An arginine on a target helix sits among aromatic and acidic side chains from both chains of an antibody Fv. The target is a bacterial plasmid stabilization system protein, and the Fv is the binder being edited. All structures and binding effects here are computed, and however reasonable they look, none has been measured.

Target sequence: MMYSIAFDKDAEREFLKLERQIQLLVSSKILDLQSGNFTNDKQLKGKHKGKFRKRAGNYHIIYLKENNLLVISIIRIAHRKEAY

Starting binder: VH: QVQLVESGGGVVRPGRSLRLSCAASGFTFKILGTNWVRQAPGKGLEWVAYINIVNGEKYYRDSVKGRFTISRDDSKNTLYLQMNSLRTEDTAVYYCAREIFDSSSPILSLFENTVWGLGTTVTVSS VL: DIVMTQSPLSLSVTPGEPASISCRSSQSLQDSDGVNYLDWYLQKPGHSPQLLIYLDKYRASGVPDRFSGSGSGTEYTLKISRVEAEDVGVYYCMQDAQYPFTFGQGTKLEIK

In silico complex, binder last:
């Protein structure tokens, strides 16, 4: 375990509404983040500068990475059609 | 600590009904869903049904569809498995297993946080 | 339905020696993101099942590192590097890639 994971209240609410299969997939991707696996993640630009996106099927996990604290904050979990 | 207690098992004749309960006690984090799993005497594990408590989706194995129904008592945080038209093949120990989300400890997966009850025995015999 | 087939159905192991249990699924348990929806459970005599391995390869909290899972697609293996007396019981693989969720038949592990 390399990072602590923290959920923003909006991300928690979004997670709880997902179908179970999507919750499993998202959970698997969050485990990747916790272990420090950022492979294929995208750094966001513009008003979302400083945030990252991890893909989980048709969903995006938007997160902040605070390397000095070893914390990843999950900001959003949204369907890719609704993420923007 | 979350503890699960199943109840409502018993001995009945084929065609009769039973209602199983799965009650949680202790301080409860958010519960995502509940599986019912059964085990016939001397046999392996068999998944029966699932409910997502947040969004209400429900799934049943084909052999129990139309006969078994999951419901809940919102005021008591108790889930029920209503078992109608029981058959000898339904004889088993029935477990409930609840999937827990804990935002204060977000490193845990759905499976790692699943809590199993001790089981309740259903016997269907003539 | 996805049929889960375990092999062997029974094994008897000398303490300190390795054990290996196979699980084969009738359909792939791997999604397009590479996630394997395969878990391993142990049911000790007289107890409820307990999770050992989830998502193919992750050990549940408190599970010793002598347990490991691997596999992909339709073929999965649970390995115990050195069997101990407390490892006795019935091991099940389980898939939740799709409904209905299904278990393997179980593998009974005994100490000889």
């Amino acid at each position: 375990m390399m990072y602590s994971i923290a959920f923003d209240k909006d991300a928690e609410r979004e997670f709880l509404k997902l179908e179970r299969q999507i919750q499993l997939l998202v959970s698997s991707k969050i485990l990747d983040l916790q272990s420090g696996n950022f492979t294929n993640d995208k750094q966001l630009k513009g008003k979302h500068k400083g945030k990252f996106r991890k893909r989980a099927g048709n969903y995006h996990i938007i997160y902040l990475k605070e390397n000095n604290l070893l914390v990843i904050s999950i900001i959003r979990i949204a369907h890719r059609k609704e993420a923007y | 600590q979350v503890q699960l207690v199943e109840s409502g098992g018993g001995v009945v004749r084929p065609g009769r009904s039973l209602r199983l309960s799965c009650a949680a006690s202790g301080f409860t984090f958010k519960i995502l869903g509940t599986n019912w799993v059964r085990q016939a005497p001397g046999k392996g594990l068999e998944w029966v049904a699932y409910i997502n408590i947040v969004n209400g989706e429900k799934y049943y194995r084909d052999s129990v569809k139309g006969r078994f129904t999951i419901s809940r008592d919102d005021s008591k945080n108790t889930l029920y498995l209503q078992m109608n038209s029981l058959r000898t093949e339904d004889t088993a120990v029935y477990y409930c297993a609840r999937e827990i989300f804990d935002s204060s400890s977000p490193i845990l997966s759905l499976f790692e946080n699943t809590v199993w009850g001790l089981g309740t025995t259903v016997t269907v015999s003539s | 339905d996805i049929v889960m087939t375990q092999s062997p159905l029974s094994l008897s192991v000398t303490p300190g020696e390795p054990a290996s249990i196979s699980c084969r699924s009738s359909q792939s348990l791997q999604d397009s993101d590479g996630v394997n929806y395969l878990d391993w459970y142990l049911q000790k005599p007289g107890h409820s099942p307990q999770l050992l391995i989830y998502l193919d390869k992750y050990r549940a909290s408190g599970v010793p590192d002598r347990f490991s899972g691997s596999g992909s697609g339709t073929e999965y293996t649970l390995k115990i590097s050195r069997v101990e007396a407390e490892d006795v019981g019935v091991y099940y693989c389980m898939q939740d890639a799709q409904y209905p969720f299904t278990f393997g038949q179980g593998t009974k592990l005994e100490i000889k």

Numbering runs sequentially along each chain. Binder residues are marked heavy or light, and all others belong to the target, including that arginine, Arg20. Each mutant is made from the best design so far and compared with it.

## Mutant 1

What happens with heavy E99P/I107V and light L55F/A97L?

Result: The mutant ranks worse and cannot be placed reliably on the target. Proline removes the salt bridge from heavy Glu99 to Arg20, a likely cost. Light Leu55, which lay against Ser28, also changes, while the other two positions made only marginal contact.

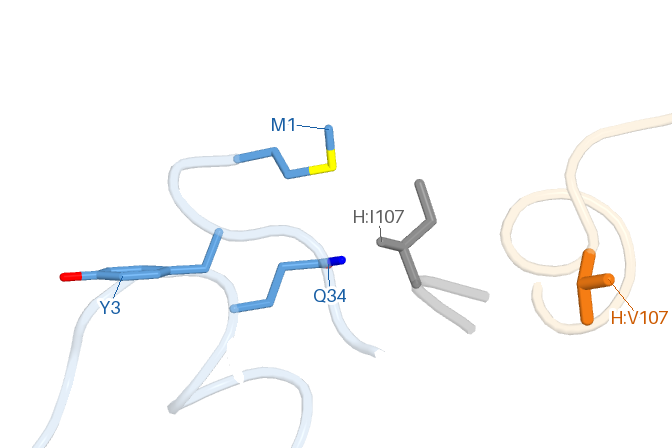
Heavy I107V laid onto the earlier pose near Met1, Tyr3 and Gln34, with the old side chain gray, the new orange and target residues blue. Throughout, dashed lines are the polar contacts of just the one model drawn; some don't hold up in repeat predictions, and the text doesn't count them.

## Mutant 2

How does light D33L/A97Y fare?

Result: A large loss is predicted, with no dependable binding pose. Light Asp33, in CDR-L1, touched Leu25 and hydrogen-bonded to Lys29 and the Gly57 backbone. Leucine may suit this partly polar spot poorly, though the new tyrosine could also contribute.

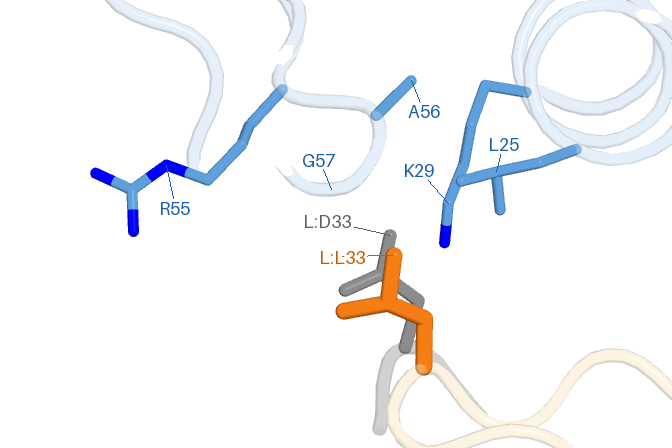
Light D33L near target Leu25, Lys29 and Gly57.

## Mutant 3

What does heavy P106Y/I107L do in CDR-H3?

Result: It ranks far worse, and its placement is uncertain. Heavy Pro106 only grazed Ile5, and heavy Ile107 grazed Leu31 and Gln34, so lost contacts explain little. Replacing a rigid proline may reshape the loop.

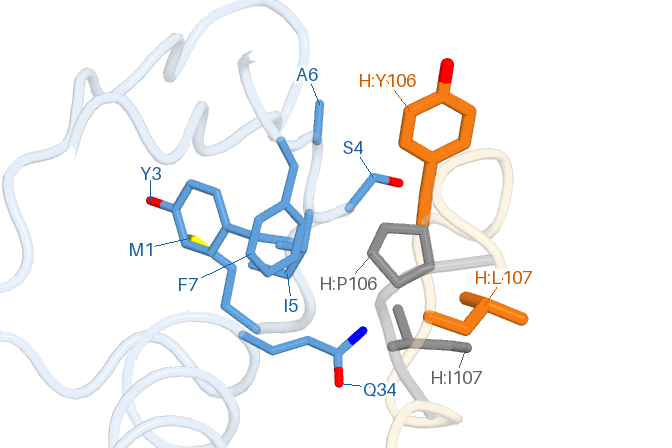
Heavy P106Y/I107L near target Ile5, Phe7 and Gln34.

## Mutant 4

Where do heavy E57Y and light D96P lead?

Result: They are predicted to destabilize the complex greatly, leaving its geometry unresolved. Both acids engaged Arg20, heavy Glu57 by a hydrogen bond to its backbone and light Asp96 by a salt bridge. Disturbing both may cost too much, and proline could distort CDR-L3.

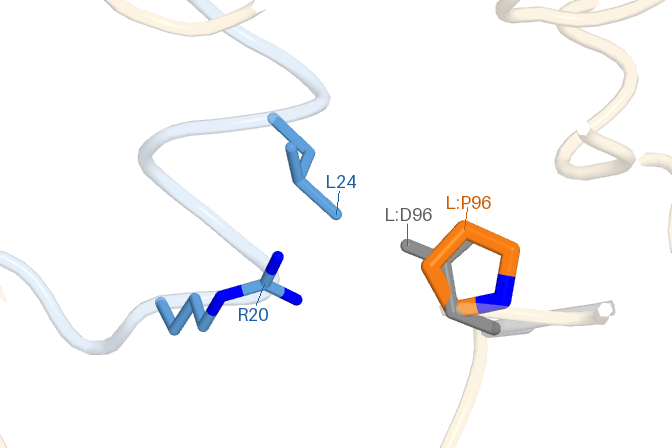
Light D96P beside target Arg20 and Leu24.

## Mutant 5

What about heavy I107D with light D96N?

Result: The pair ranks far worse, without a trustworthy pose. Light Asn96 keeps the shape of Arg20's acidic partner but drops the charge, while heavy Asp107 puts a charge near hydrophobic Leu31. This mutant cannot separate the two effects.

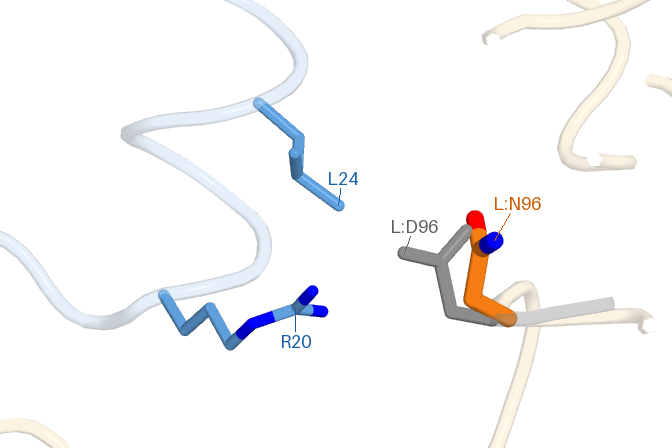
Light D96N laid onto the earlier pose beside target Arg20 and Leu24.

## Mutant 6

How do heavy F101R/F111Y and light V35H/Y37T compare?

Result: The predicted loss is large, and no clear pose emerges. Heavy Phe101 nestled among Phe7, Glu12, Phe15 and Leu16, a mostly nonpolar patch that probably disfavors arginine. The other edits alter partners of Leu24 and Ser28, so the blame may be shared.

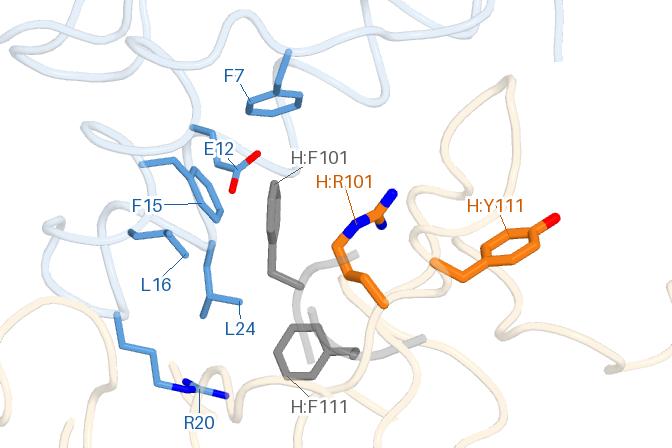
Heavy F101R/F111Y laid onto the earlier pose near target Phe7, Phe15, Leu16 and Leu24.

## Mutant 7

What follows from heavy E112D and light A97L?

Result: The design ranks worse. Light Leu97 gains a hydrogen bond to Gln21 through its backbone, and heavy position 112 has no lasting contact either way. Elsewhere, heavy Glu57 loses its packing against Glu19, as does heavy Phe101 against Phe7, suggesting an indirect cost.

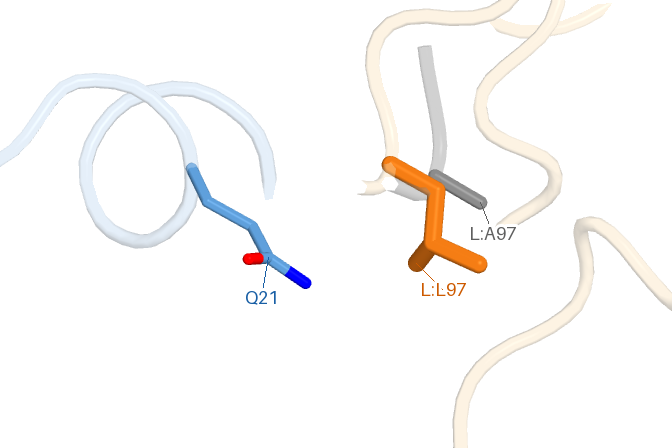
Light A97L beside target Gln21.

## Mutant 8

What is the effect of heavy L110T with light D96L?

Result: Strong destabilization is predicted, and the pose is unreliable. Heavy Leu110 covered Gln23 and Leu24, which the smaller threonine may do less well. Light Leu96 offers Arg20 neither a charge nor a side-chain hydrogen bond.

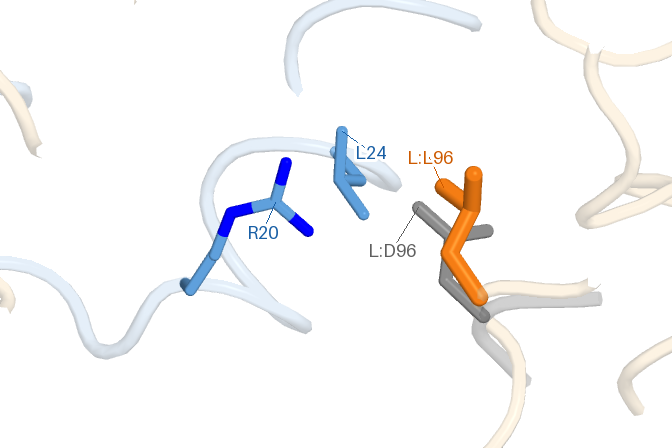
Light D96L beside target Arg20 and Leu24.

## Mutant 9

How does heavy E57R/F111R turn out?

Result: It ranks far worse, with no settled placement. Reversing the charge of heavy Glu57 could relieve repulsion from Glu19. However, both arginines would lie near positive Arg20, and Leu24 loses the ring of heavy Phe111, which may outweigh any relief.

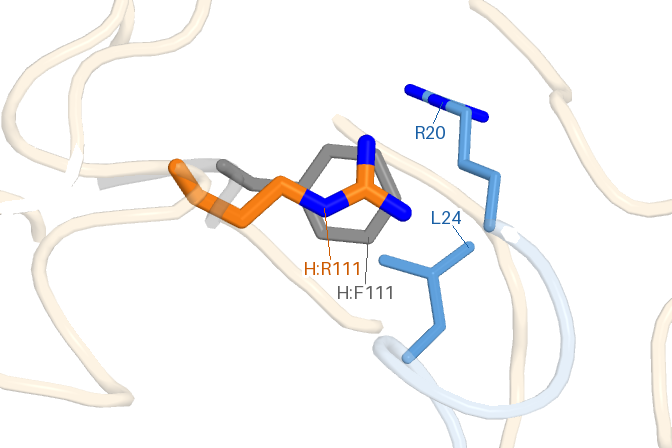
Heavy F111R near target Arg20 and Leu24.

## Mutant 10

What comes of heavy S105P and light A97R?

Result: The mutant ranks better, and both edits carry forward. Heavy Pro105 meets Ala6, where serine had no steady contact, while light Arg97, like alanine, only brushes Gln21. Heavy Ser103, Leu110 and Phe111 gain packing with Phe7, Ser27 and Gln23, respectively. Proline may steady CDR-H3, though its effect is not isolated.

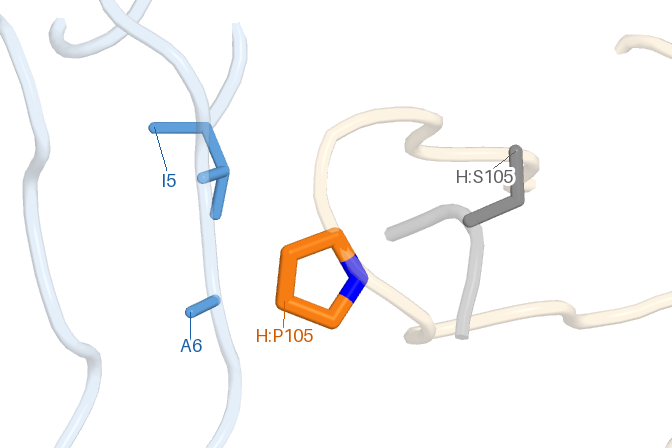
Heavy S105P near target Ile5 and Ala6, with the old binder laid onto the new pose.

## Mutant 11

What does light Y58W/Y99W change?

Result: It brings a predicted gain and becomes the best design so far. Light Trp58 keeps the contact with Leu31, and light Trp99 rests against Arg20, which tyrosine hardly reached. A broader ring plausibly suits arginine's flat charged group.

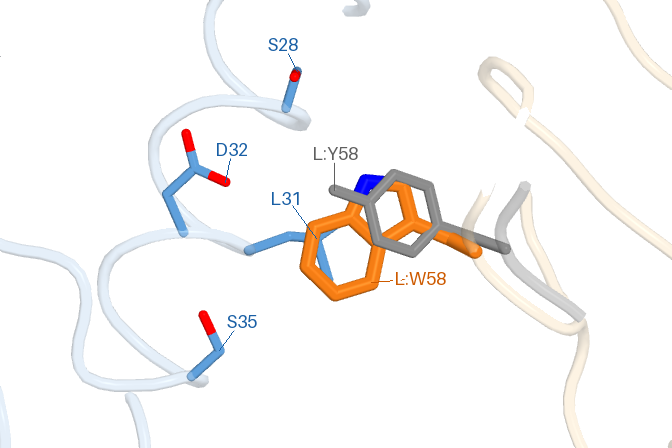
Light Y58W near target Ser28, Leu31 and Asp32.

## Mutant 12

How do heavy L32Q/S103N and light Y37L/R97Y fare?

Result: They rank far worse. Heavy Gln32 and Asn103 add hydrogen bonds to Gln23 and the Phe7 backbone, respectively, and the edited light positions keep their partners. But heavy position 32 trades Phe15 for Leu16, and heavy Lys30 leaves Leu16. The new bonds may not repay the cost of burying polar groups.

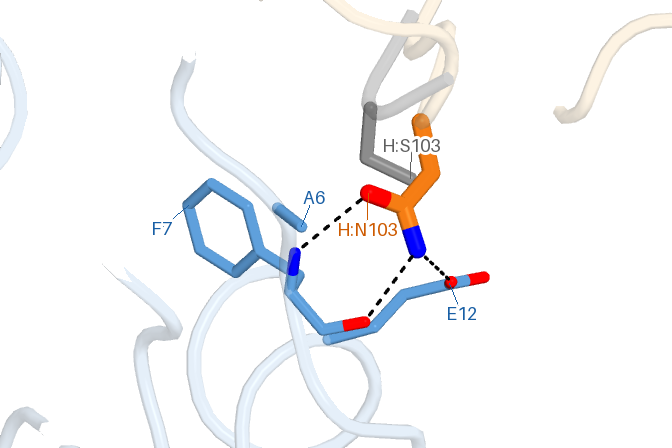
Heavy S103N near target Ala6, Phe7 and Glu12.

## Mutant 13

What happens when heavy V54A joins light W58R?

Result: A large loss is predicted. Light Arg58 keeps Leu31 and adds a salt bridge to Asp32, but heavy Ala54 no longer reaches Leu16. CDR-H3 also loses packing with Phe7 and Ile5. The lost nonpolar contact may outweigh the charge pairing.

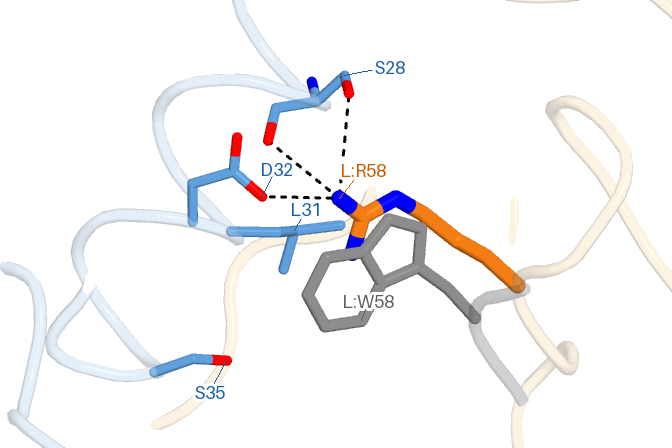
Light W58R near target Leu31 and Asp32.

## Mutant 14

Where do heavy S109T and light W58R/D96N/F101L lead?

Result: They are predicted to stabilize the complex, and all four are kept. Light Arg58 again pairs with Asp32, and light Asp33 pairs with Lys29. Light Asn96 replaces the Arg20 salt bridge with a hydrogen bond and touches Leu24. Light Leu101 largely withdraws from Arg20, and heavy Thr109 makes no steady contact.

Both light W58R and light D96N appeared in losing mutants. That casts suspicion on their earlier companions, heavy V54A and heavy I107D, although the backgrounds differ.

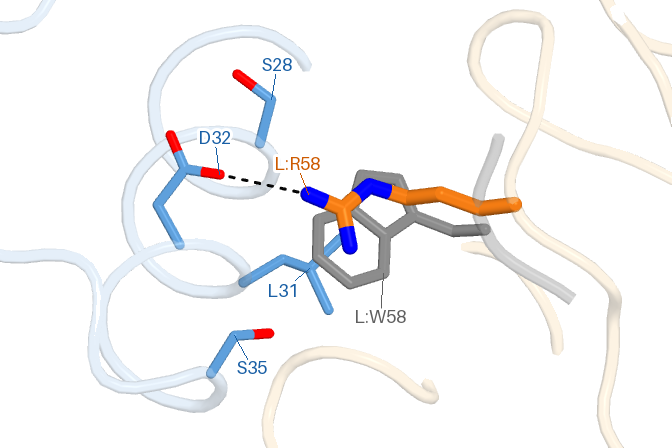
Light W58R with target Ser28, Leu31, Asp32 and Ser35.

## Mutant 15

What about heavy E99Y with light W99Q?

Result: The pair ranks far worse, and the binder adopts a different pose. Heavy Tyr99 lies against Glu12 and Leu16, with the Arg20 salt bridge gone, and light Gln99 has no lasting partner. The original residues probably helped orient the binder around Arg20.

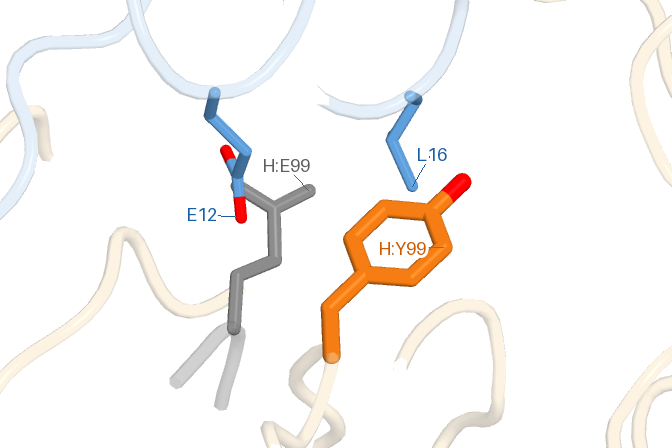
Heavy E99Y near target Glu12 and Leu16, with the old binder laid onto the new pose.

## Mutant 16

How do heavy N55D and light Y37F compare?

Result: The predicted loss is large. Light Phe37 broadens its contact from Leu24 to include Gln21 and Leu25. However, heavy Asp55 loses asparagine's packing with Lys17 and hydrogen bond to the Leu18 backbone, and heavy Glu57 disengages. Another acid near Glu19 may push CDR-H2 away.

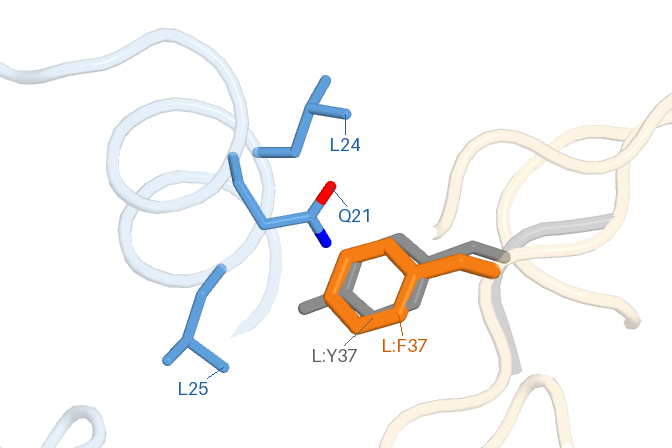
Light Y37F near target Gln21, Leu24 and Leu25.

## Mutant 17

What follows from heavy Y50D/F111A and light D31F/R58N?

Result: The design ranks far worse and yields no credible pose. It removes the heavy-chain rings that met Arg20 and Leu24, plus the charge that paired with Asp32, and any of these could matter. Light Asp31 had only skimmed Leu25.

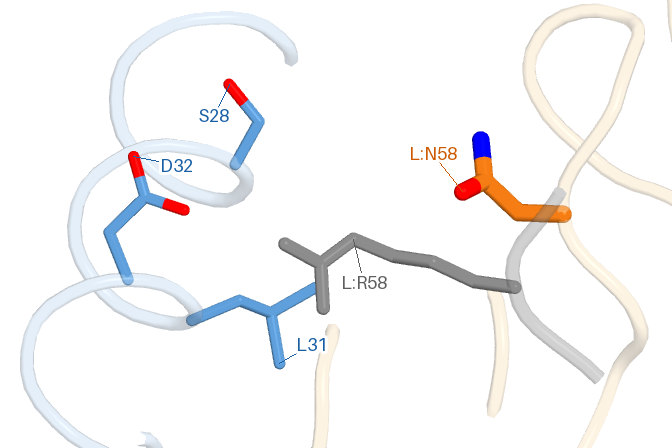
Light R58N near target Ser28, Leu31 and Asp32.

## Mutant 18

What do heavy F101W/L108Q/F111Y and light R58K do?

Result: They are predicted to destabilize the complex. Heavy Trp101 and Tyr111 keep their packing and add hydrogen bonds to Glu12 and the Leu24 backbone, respectively. Yet heavy Gln108 gives up Leu31, and light Lys58 lacks the Asp32 salt bridge, losses that may dominate.

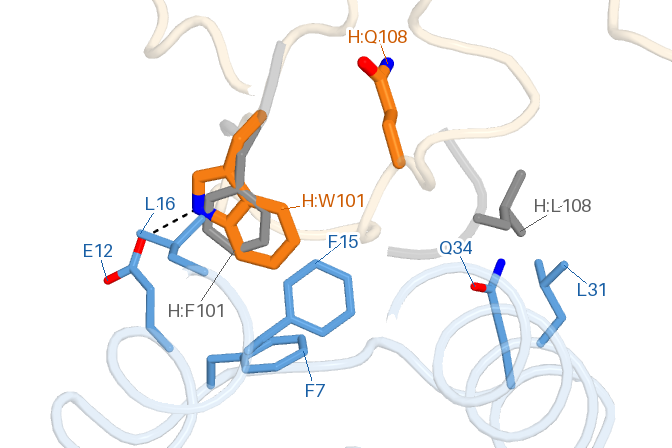
Heavy F101W/L108Q near target Phe7, Glu12, Leu16 and Leu31.

## The final design

Mutant 14 is the overall best and ranks far better than the start, with a confidently predicted interface. It carries heavy S105P/S109T and light Y58R/D96N/A97R/Y99W/F101L.

Final binder: VH: QVQLVESGGGVVRPGRSLRLSCAASGFTFKILGTNWVRQAPGKGLEWVAYINIVNGEKYYRDSVKGRFTISRDDSKNTLYLQMNSLRTEDTAVYYCAREIFDSSPPILTLFENTVWGLGTTVTVSS VL: DIVMTQSPLSLSVTPGEPASISCRSSQSLQDSDGVNYLDWYLQKPGHSPQLLIYLDKRRASGVPDRFSGSGSGTEYTLKISRVEAEDVGVYYCMQNRQWPLTFGQGTKLEIK

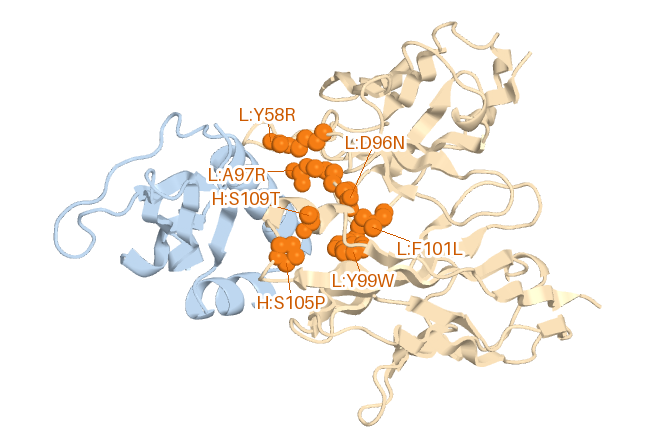
The final complex, with the target pale blue, the binder pale orange and side chains that differ from the start as orange spheres.

The predictions favor surrounding Arg20 with an acid at heavy position 99, aromatic rings at heavy 50 and light 99, and a small hydrogen-bonding side chain at light 96, which need not be charged.

They also favor hydrophobic cover along the helical surface: heavy Phe101 on Phe7, Phe15 and Leu16, heavy Leu32 and Val54 on Leu16, heavy Phe111 and light Tyr37 on Leu24, and heavy Leu108 on Leu31. Polar partners complete the site, with light Arg58 facing Asp32, light Asp33 facing Lys29 and neutral heavy Asn55 bonding to the Leu18 backbone. Prolines at heavy 105 and 106 may support CDR-H3.

Because every mutant combines edits, these preferences remain inferences. On that basis, the predictions argue against shrinking hydrophobic contacts or making them polar, adding acid near Glu19, and trading existing packing for extra hydrogen bonds.